The target is the acyl-coenzyme A thioesterase PaaI from Bacteroidota, or possibly one domain of it: MIVENHIQKDEFAKLIGIEILEAYNGYAKMRMPITKNHLNGLGSVQGGALFTLADYTMGAASNSMGGECVTLNAQIDYFRGKSEGVLISIAKPVKQGKTIILYDVEVRMEDTDQLIAVFRGTAFRKR

The starting binder is a 113-residue nanobody: DVQLQASGGGSVQAGGSLRLSCVASQNIFDSDVMGWYRQVPGSQRERVALIFEDKTRYAGSVEGRFTISRDNAKNSIYLQMNNLKPEDSAVYYCRADLERAYWGQGTQVTVSS

A model of the two together, with the target as the first chain:
Amino acid sequence: MIVENHIQKDEFAKLIGIEILEAYNGYAKMRMPITKNHLNGLGSVQGGALFTLADYTMGAASNSMGGECVTLNAQIDYFRGKSEGVLISIAKPVKQGKTIILYDVEVRMEDTDQLIAVFRGTAFRKR
Amino acid sequence: DVQLQASGGGSVQAGGSLRLSCVASQNIFDSDVMGWYRQVPGSQRERVALIFEDKTRYAGSVEGRFTISRDNAKNSIYLQMNNLKPEDSAVYYCRADLERAYWGQGTQVTVSS
């Protein structure tokens, strides 16, 4: 299930090939096939691309409950570099307030379930 | 296949402590991501703690109360759980992220009021 909202209009997410698989009830799951355009100069997925994937996943999750949510802050830990394959990103709420929602996002390989990165973020409900 | 053997679960009153252990059937290294997850019936597994190199990360609900540690010489990771609360009751699973993900069989933790 994917709640229809402004998240589908994100042109940067489209540019880097992020696919929405699920986005409902404060939960989201994304898929991103790795392409050469994601790779840094060492041949691994750029940290910024991983951050974008995780941040967009939180954005879809938080906005799936109505209103307009934006990222207030976030941090990411990178565990592994990959040059190919498909990334899965899943956002789950850790704590839900009226205005502030804390999220954990995990980025994993689709085939092996290897943990690539973990992201902790704060979504802020503007409206 | 890598096998992970988790142990140390049990019943304890609120405010008590438990120490979980997980032994891997092959060598583990600092570069391997190791962790503890927990699951309450009817819910998805949630991440409790991770250890990778010199870094540790905790779920907000356990931060300050739980400590993950690693002893590579014994192929083991541990979870020291202090000041336990009834909401910590769950099956606890260790997980190793090696060439692929591996899960232990789980150990039950029950915290009574």
């Amino acid at each position: 299930m994917i709640v229809e909202n402004h998240i589908q209009k994100d042109e940067f997410a489209k540019l880097i090939g992020i696919e929405i698989l699920e986005a409902y009830n404060g939960y989201a799951k994304m898929r991103m096939p790795i392409t050469k355009n994601h790779l840094n100069g060492l041949g691994s997925v750029q940290g910024g691309a991983l951050f974008t994937l995780a941040d967009y996943t939180m954005g879809a999750a938080s906005n799936s409950m109505g209103g307009e949510c934006v990222t207030l802050n976030a941090q990411i830990d990178y565990f592994r570099g990959k040059s190919e394959g498909v990334l899965i990103s899943i956002a789950k709420p850790v704590k839900q307030g009226k205005t502030i929602i804390l999220y954990d996002v995990e980025v994993r390989m689709e085939d092996t379930d290897q943990l690539i990165a973990v992201f902790r973020g704060t979504a802020f409900r503007k409206r | 296949d890598v096998q992970l053997q988790a142990s140390g679960g049990g019943s304890v009153q609120a405010g008590g402590s438990l120490r979980l252990s997980c032994v891997a059937s092959q060598n583990i290294f600092d570069s391997d991501v190791m962790g503890w997850y927990r699951q309450v019936p009817g819910s998805q597994r949630e991440r409790v703690a991770l250890i990778f190199e010199d870094k540790t990360r905790y779920a907000g609900s356990v931060e300050g109360r739980f400590t993950i540690s690693r002893d590579n010489a014994k192929n083991s990771i541990y979870l020291q759980m202090n000041n336990l609360k009834p909401e910590d009751s769950a099956v606890y699973y260790c997980r190793a992220d090696l060439e692929r993900a591996y899960w232990g069989q789980g150990t039950q933790v029950t915290v009574s009021s």

Numbering runs sequentially along each chain, without an antibody scheme. All structures and all effects of sequence changes are inferred by computation, and none is measured.

The site combines strands and loops of the target. Its Phe79, Leu115 and Val118 offer hydrophobic surface among the charged Asp77, Arg80, Asp104, Glu106, Arg108 and Arg120. The nanobody's CDR1 and CDR2 meet target Phe79, its framework faces the strands, and its CDR3 follows the target loop from Thr112 to Leu115. Each variant is built on and compared with the template, meaning the best design so far.

The first variant is Leu50→Gln + Leu98→Pro. In CDR2, Leu50 rests against target Phe79, Leu115 and Val118, while Leu98 in CDR3 makes backbone hydrogen bonds to target Arg80 and Gln114. Here's what the pair is predicted to do: it lowers affinity sharply. No reliable pose emerges. Glutamine brings polarity to a hydrophobic patch and proline constrains the backbone, so either could be responsible.

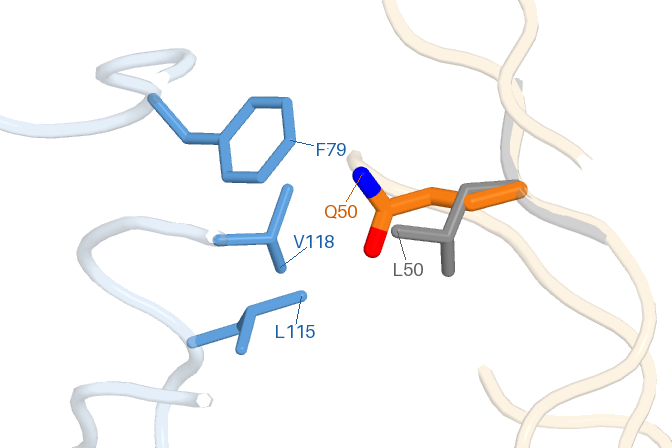
Leu50→Gln is overlaid on the template's pose beside target Phe79, Leu115 and Val118, with the old side chain gray, the new one orange and target residues blue. The close-ups each come from a single predicted structure, whose polar contacts are dashed; the discussion ignores those that don't recur across predictions.

Lys55→Leu + Arg57→Gly + Leu98→Ala changes Leu98 along with two CDR2 residues. Lys55 only grazes target Asp77, whereas binder Arg57 lies against that aspartate and forms a salt bridge. As a result of these replacements, predicted affinity decreases greatly. The binder cannot be placed with confidence, and the loss cannot be assigned to one change.

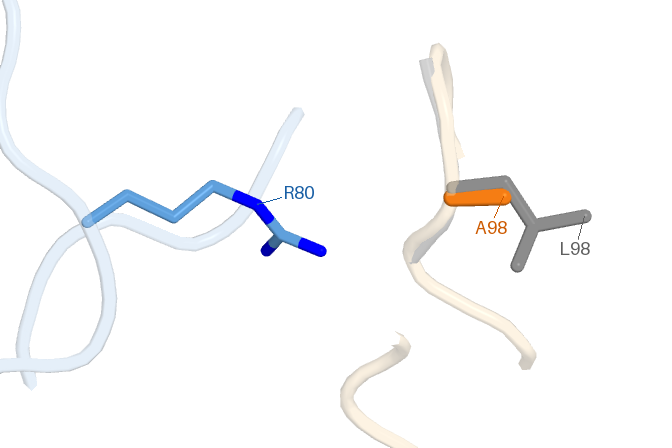
Leu98→Ala is shown with target Arg80.

Asp97→Tyr alters a well-connected CDR3 residue. Asp97 forms a salt bridge with target Arg108, bonds through its backbone to target Arg80, and both touches target Leu115 and hydrogen-bonds to its backbone. In terms of modelled binding, this is a step backward from the template. The pose is uncertain, but an aromatic ring may be too bulky for this space.

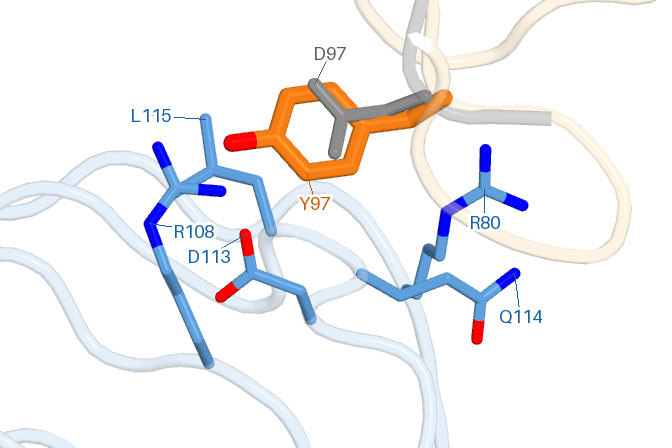
Asp97→Tyr is laid onto the template's pose among target Arg80, Arg108 and Asp113 to Leu115.

Leu50→Gln + Arg57→Lys + Asp97→Glu puts a polar residue at the hydrophobic patch and reshapes the partners of target Asp77 and Arg108 while keeping their charges. The combination is predicted to lower affinity substantially. There is no dependable structure to inspect. Gln50 recurs from an earlier loss, which makes it a suspect, though glutamate's extra length could also matter.

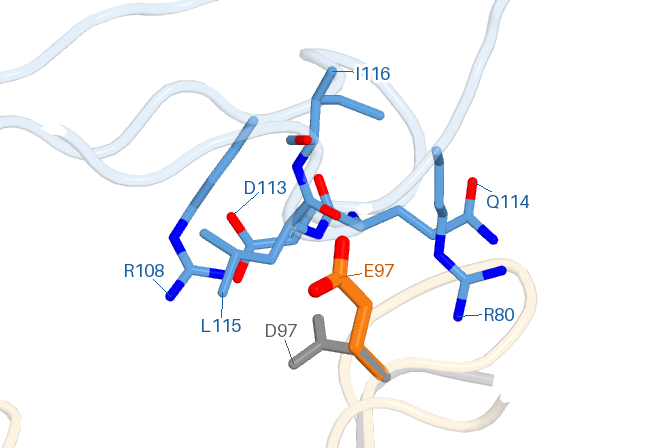
Asp97→Glu is superimposed on the template's pose near target Arg80, Arg108 and Asp113 to Ile116.

Arg100→Gln shortens and neutralizes a CDR3 side chain that leans on target Thr112. As a result, expected affinity decreases. The variant has no trustworthy pose, and the old contact does little to explain the loss. Length or positive charge may be useful here.

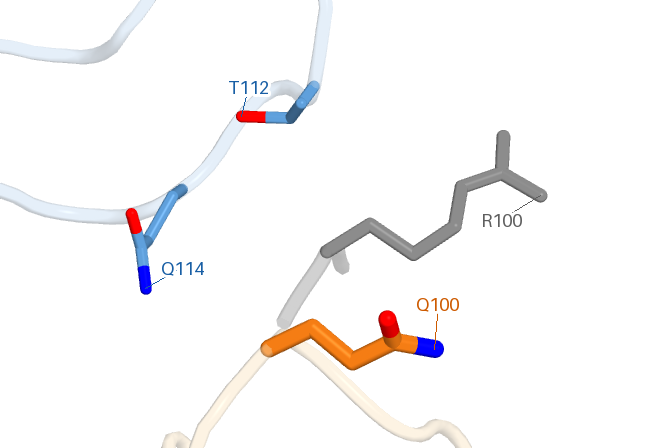
Arg100→Gln appears beside target Thr112 and Gln114.

Phe52→Leu + Tyr58→Lys + Arg100→Lys revisits that position and changes two in CDR2, where Phe52 sits against target Phe79 and the Tyr58 backbone bonds to target Arg120. For predicted binding, this is neither a gain nor a loss, and the template stays. Leu52 and Lys100 preserve the old packing, while Lys58 has no stable partner. Binder Asp97 loses several interactions, but binder Asp32 gains a salt bridge to target Arg80 and the framework adds packing, so the effects may cancel.

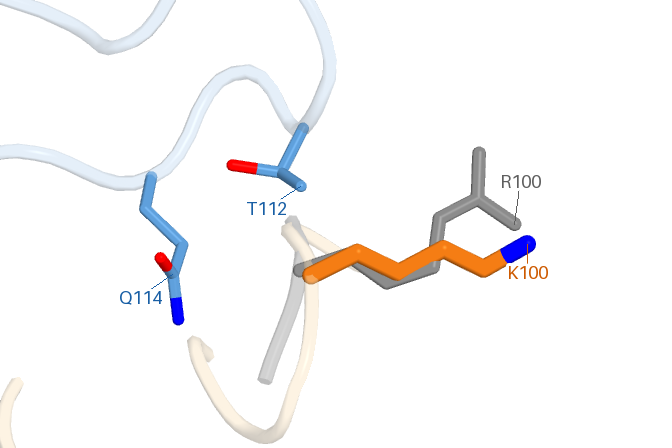
Arg100→Lys appears beside target Thr112 and Gln114.

Leu50→Phe + Asp97→Phe places rings at two positions that both touch target Leu115. The pair lowers computed affinity by a wide margin. No convincing complex is found. Crowding is plausible, particularly given the result with tyrosine at binder position 97.

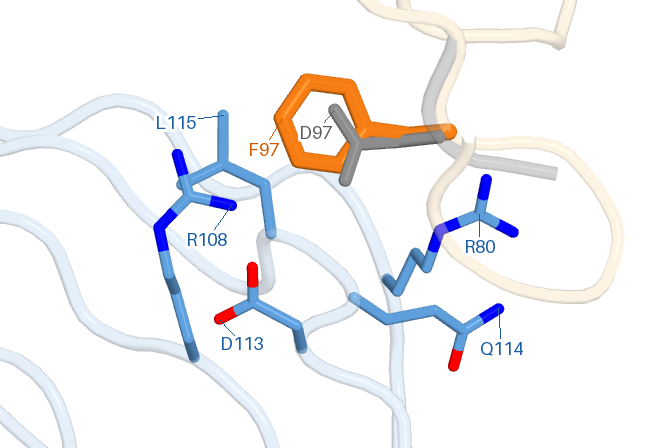
Asp97→Phe is overlaid on the template's pose among target Arg80, Arg108 and Asp113 to Leu115.

Arg57→Gly, now alone, removes the side chain paired with target Asp77. With this replacement, predicted affinity holds about level, and the template is retained. Gly57 makes no lasting contact, and binder Leu50, Tyr58 and Asp97 give up some interactions. Meanwhile binder Asp32 pairs with target Arg80, and binder Tyr37 settles against target Glu106. The Arg57 salt bridge seems dispensable, suggesting that the earlier loss with Gly57 involved Leu55, Ala98 or the combination.

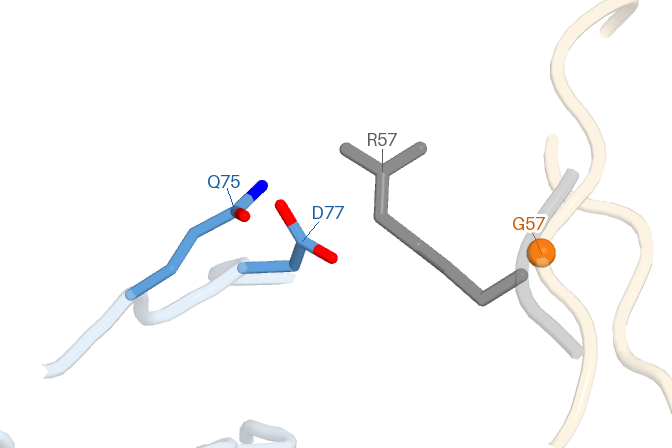
Arg57→Gly is shown with target Gln75 and Asp77.

Arg57→Tyr + Arg95→Lys + Asp97→Leu changes the partners of target Asp77 and Arg108, plus Arg95 in CDR3. That arginine bonds to both the side chain and backbone of target Asp113, and lies near the like-charged target Arg108. In terms of expected binding, this is a long step backward. With the pose unresolved, the cause is open, although leucine again puts a bulkier, less polar group at binder position 97.

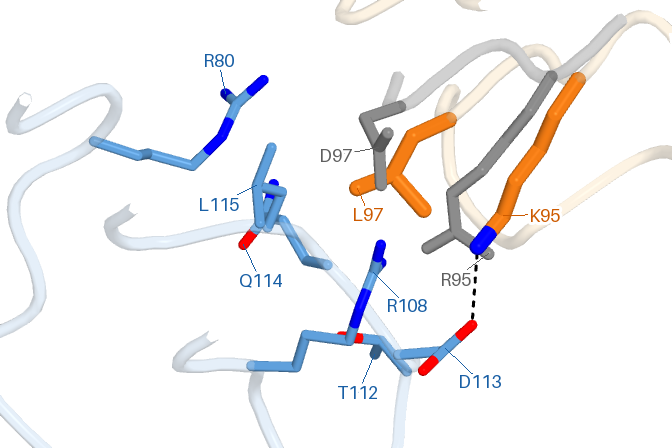
Arg95→Lys + Asp97→Leu is shown among target Arg80, Arg108 and Thr112 to Leu115.

Leu50→Gly + Arg95→Leu + Asp97→Ser removes a side chain from the hydrophobic patch and the charges facing target Asp113 and Arg108. Here's what that does in the prediction: it lowers affinity severely. The binder finds no well-defined position, perhaps because several supports disappear together.

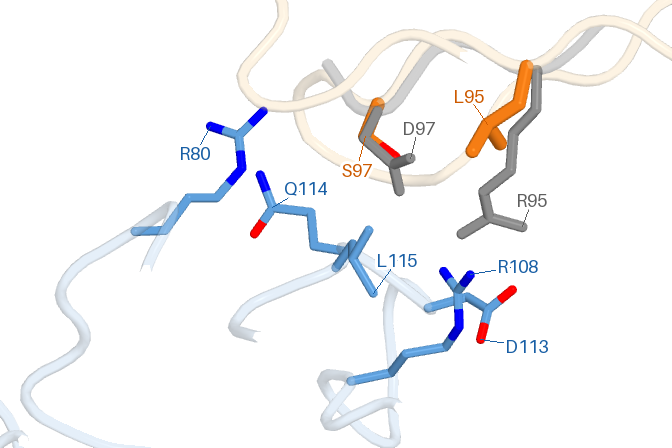
Arg95→Leu + Asp97→Ser is laid onto the template's pose near target Arg80, Arg108 and Asp113 to Leu115.

Arg95→Tyr gives up the salt bridge to target Asp113 and sets a neutral ring near target Arg108. As a result, predicted affinity increases, and this variant becomes the template. Tyr95 lies against target Arg108 and hydrogen-bonds to it. Binder Asp97 switches its salt bridge from target Arg108 to Arg80, and framework Tyr37 and Gln44 add packing with target Glu106 and Lys92. The likely benefit is that a repulsion between arginines gives way to a favorable contact.

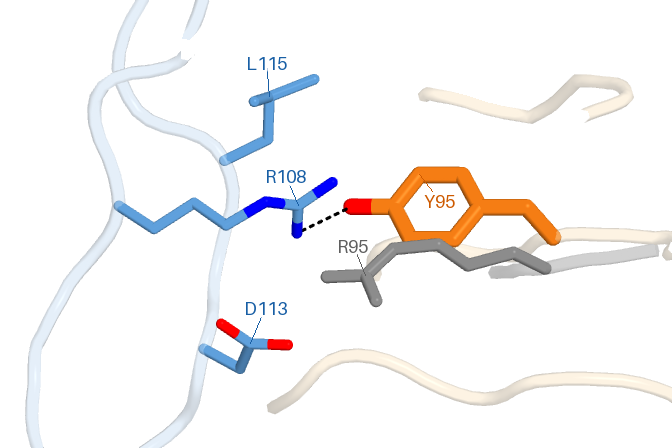
Arg95→Tyr is shown with target Arg108, Asp113 and Leu115.

Asp97→Asn + Glu99→Ser neutralizes two CDR3 acids. Asp97 now pairs with target Arg80 and rests on target Gln114 and Leu115, while the Glu99 backbone bonds to target Gln114. In terms of modelled binding, the pair is an improvement, and both replacements enter the template. Asn97 keeps the packing and hydrogen bonds without the salt bridge, and Ser99 only brushes the target. Binder Asp32 takes up a salt bridge with target Arg80, while binder Leu98 loses its bond to that residue. Asparagine's similar shape probably preserves the fit, but the contacts do not clearly explain the gain.

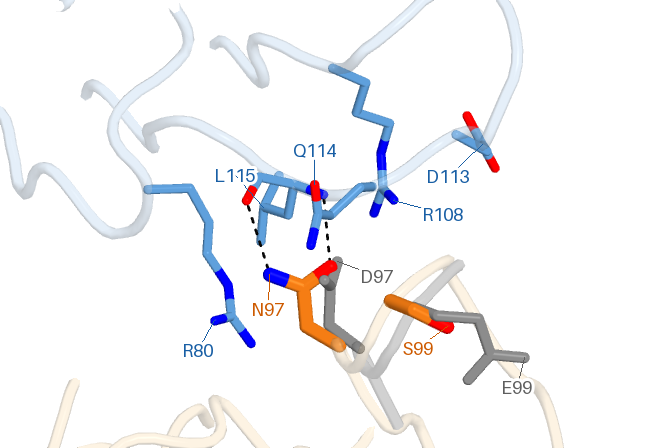
Asp97→Asn + Glu99→Ser is shown among target Arg80, Arg108 and Asp113 to Leu115.

Asp32→Pro + Tyr95→Gly + Ser99→Thr removes the CDR1 salt bridge to target Arg80 and the ring against target Arg108, and adds a branch where serine skims target Thr112 and Gln114. Together they lower predicted affinity steeply. No reliable pose results. Losing the tyrosine is a reasonable explanation, though its effect is not isolated.

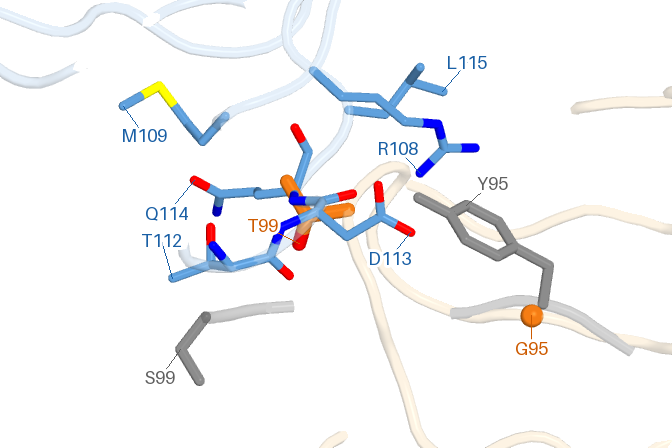
Tyr95→Gly + Ser99→Thr is overlaid on the template's pose near target Arg108, Met109 and Thr112 to Leu115.

Arg57→Ile + Tyr58→Val + Asn97→Asp replaces the CDR2 residues touching target Asp77 and Arg120, and restores the acid beside target Arg80. As a result, computed affinity increases, and all three are carried forward. Ile57 contacts target Asp77 and Phe79, while Val58 has no steady partner. Binder Lys55 now forms the salt bridge to target Asp77, and binder Asp97 takes over from Asp32 in pairing with target Arg80. The backbones of binder Leu98 and Ser99 bond to target Arg80 and Gln114, respectively. Added hydrophobic packing with both target charges still paired may explain the gain, but no single replacement can be credited.

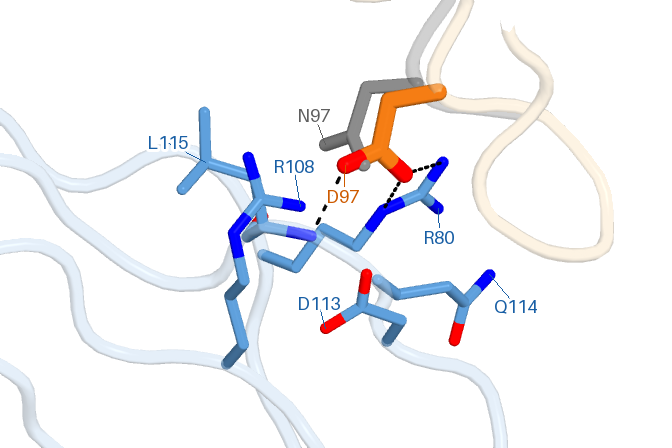
Asn97→Asp is shown among target Arg80, Arg108 and Asp113 to Leu115.

Ala101→Leu enlarges a CDR3 residue that nestles against target Asp113 and shares a backbone-to-backbone hydrogen bond with target Thr112. For predicted binding, this is a major step backward. The complex is too uncertain to read, but leucine probably prevents the close approach that the backbone bond needs.

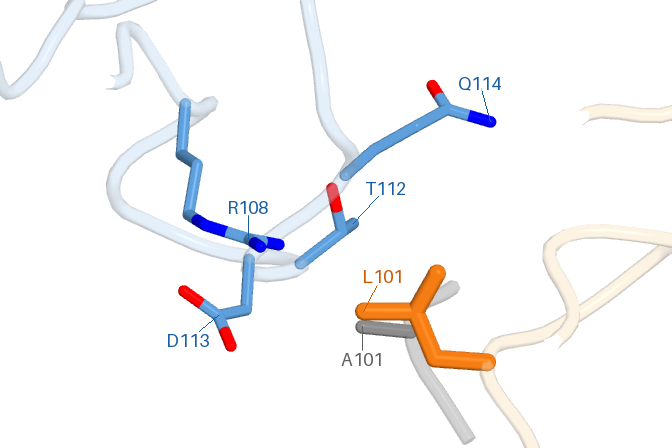
Ala101→Leu appears with target Arg108 and Thr112 to Gln114.

Ser99→Gly strips the side chain from a residue whose backbone bonds to target Gln114. The replacement is predicted to lower affinity. Gly99 scarcely reaches the target, and binder Asp97 loses its backbone bond to target Arg80 and its hold on target Leu115. New hydrogen bonds from binder Ser31, Tyr95 and Asp97 apparently do not compensate. Glycine's flexibility may let CDR3 slip from its favored shape.

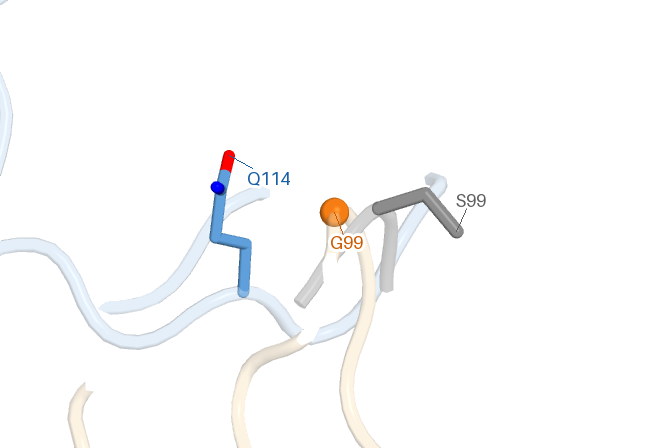
Ser99→Gly is shown beside target Gln114.

Phe52→Tyr + Ser99→Leu adds a hydroxyl to the ring against target Phe79 and enlarges the residue bonded to target Gln114. As a result, expected affinity decreases sharply. Tyr52 keeps its packing and gains a hydrogen bond to the backbone of target Phe79, while Leu99 loses its backbone bond and makes only glancing contact. Leucine may disturb CDR3, but these modest shifts do not explain so large a drop.

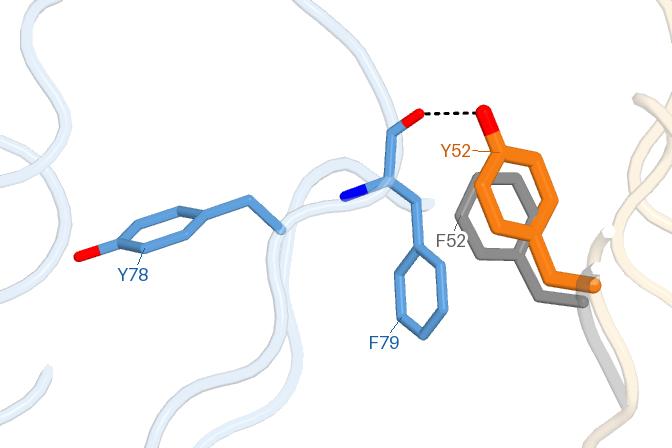
Phe52→Tyr is shown with target Tyr78 and Phe79.

The best design overall carries Arg57→Ile + Tyr58→Val + Arg95→Tyr + Glu99→Ser. It has a confidently modelled interface and is predicted to bind far better than the starting nanobody.

Its sequence is: DVQLQASGGGSVQAGGSLRLSCVASQNIFDSDVMGWYRQVPGSQRERVALIFEDKTIVAGSVEGRFTISRDNAKNSIYLQMNNLKPEDSAVYYCYADLSRAYWGQGTQVTVSS

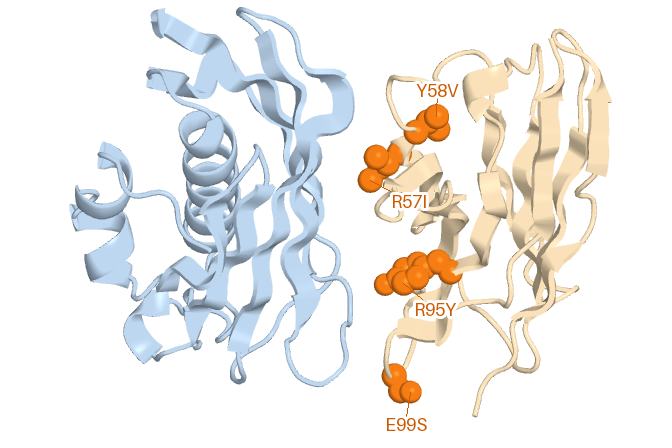
The whole final complex is shown with the target pale blue, the binder pale orange and the side chains that differ from the start as orange spheres.

The predictions favor a CDR3 that lies close along the target's Thr112 to Leu115 loop, held largely by hydrogen bonds involving backbone atoms. Binder position 95 does better with tyrosine than arginine opposite target Arg108, the only gain traced to a single replacement. Binder position 97 suits a compact aspartate or asparagine, and 101 suits a small alanine. Serine is preferred to glycine at 99, and 100 appears to want a long, positive side chain.

Around target Phe79, the predictions favor hydrophobic cover from binder Val33, Leu50, Phe52 and Ile57, with binder Lys55 pairing with target Asp77. Every variant that replaces Leu50 fares much worse, though always alongside other changes. Framework Tyr37, Gln44, Arg45 and Arg47 engage the target's strands, including salt bridges from Arg47 to target Asp104 and Glu106, and alternatives there are untested. On this computed evidence, the things to avoid in the binder are bulk at 97 or 101, glycine at 99, glutamine at 100, and an arginine at 95 facing the target's own.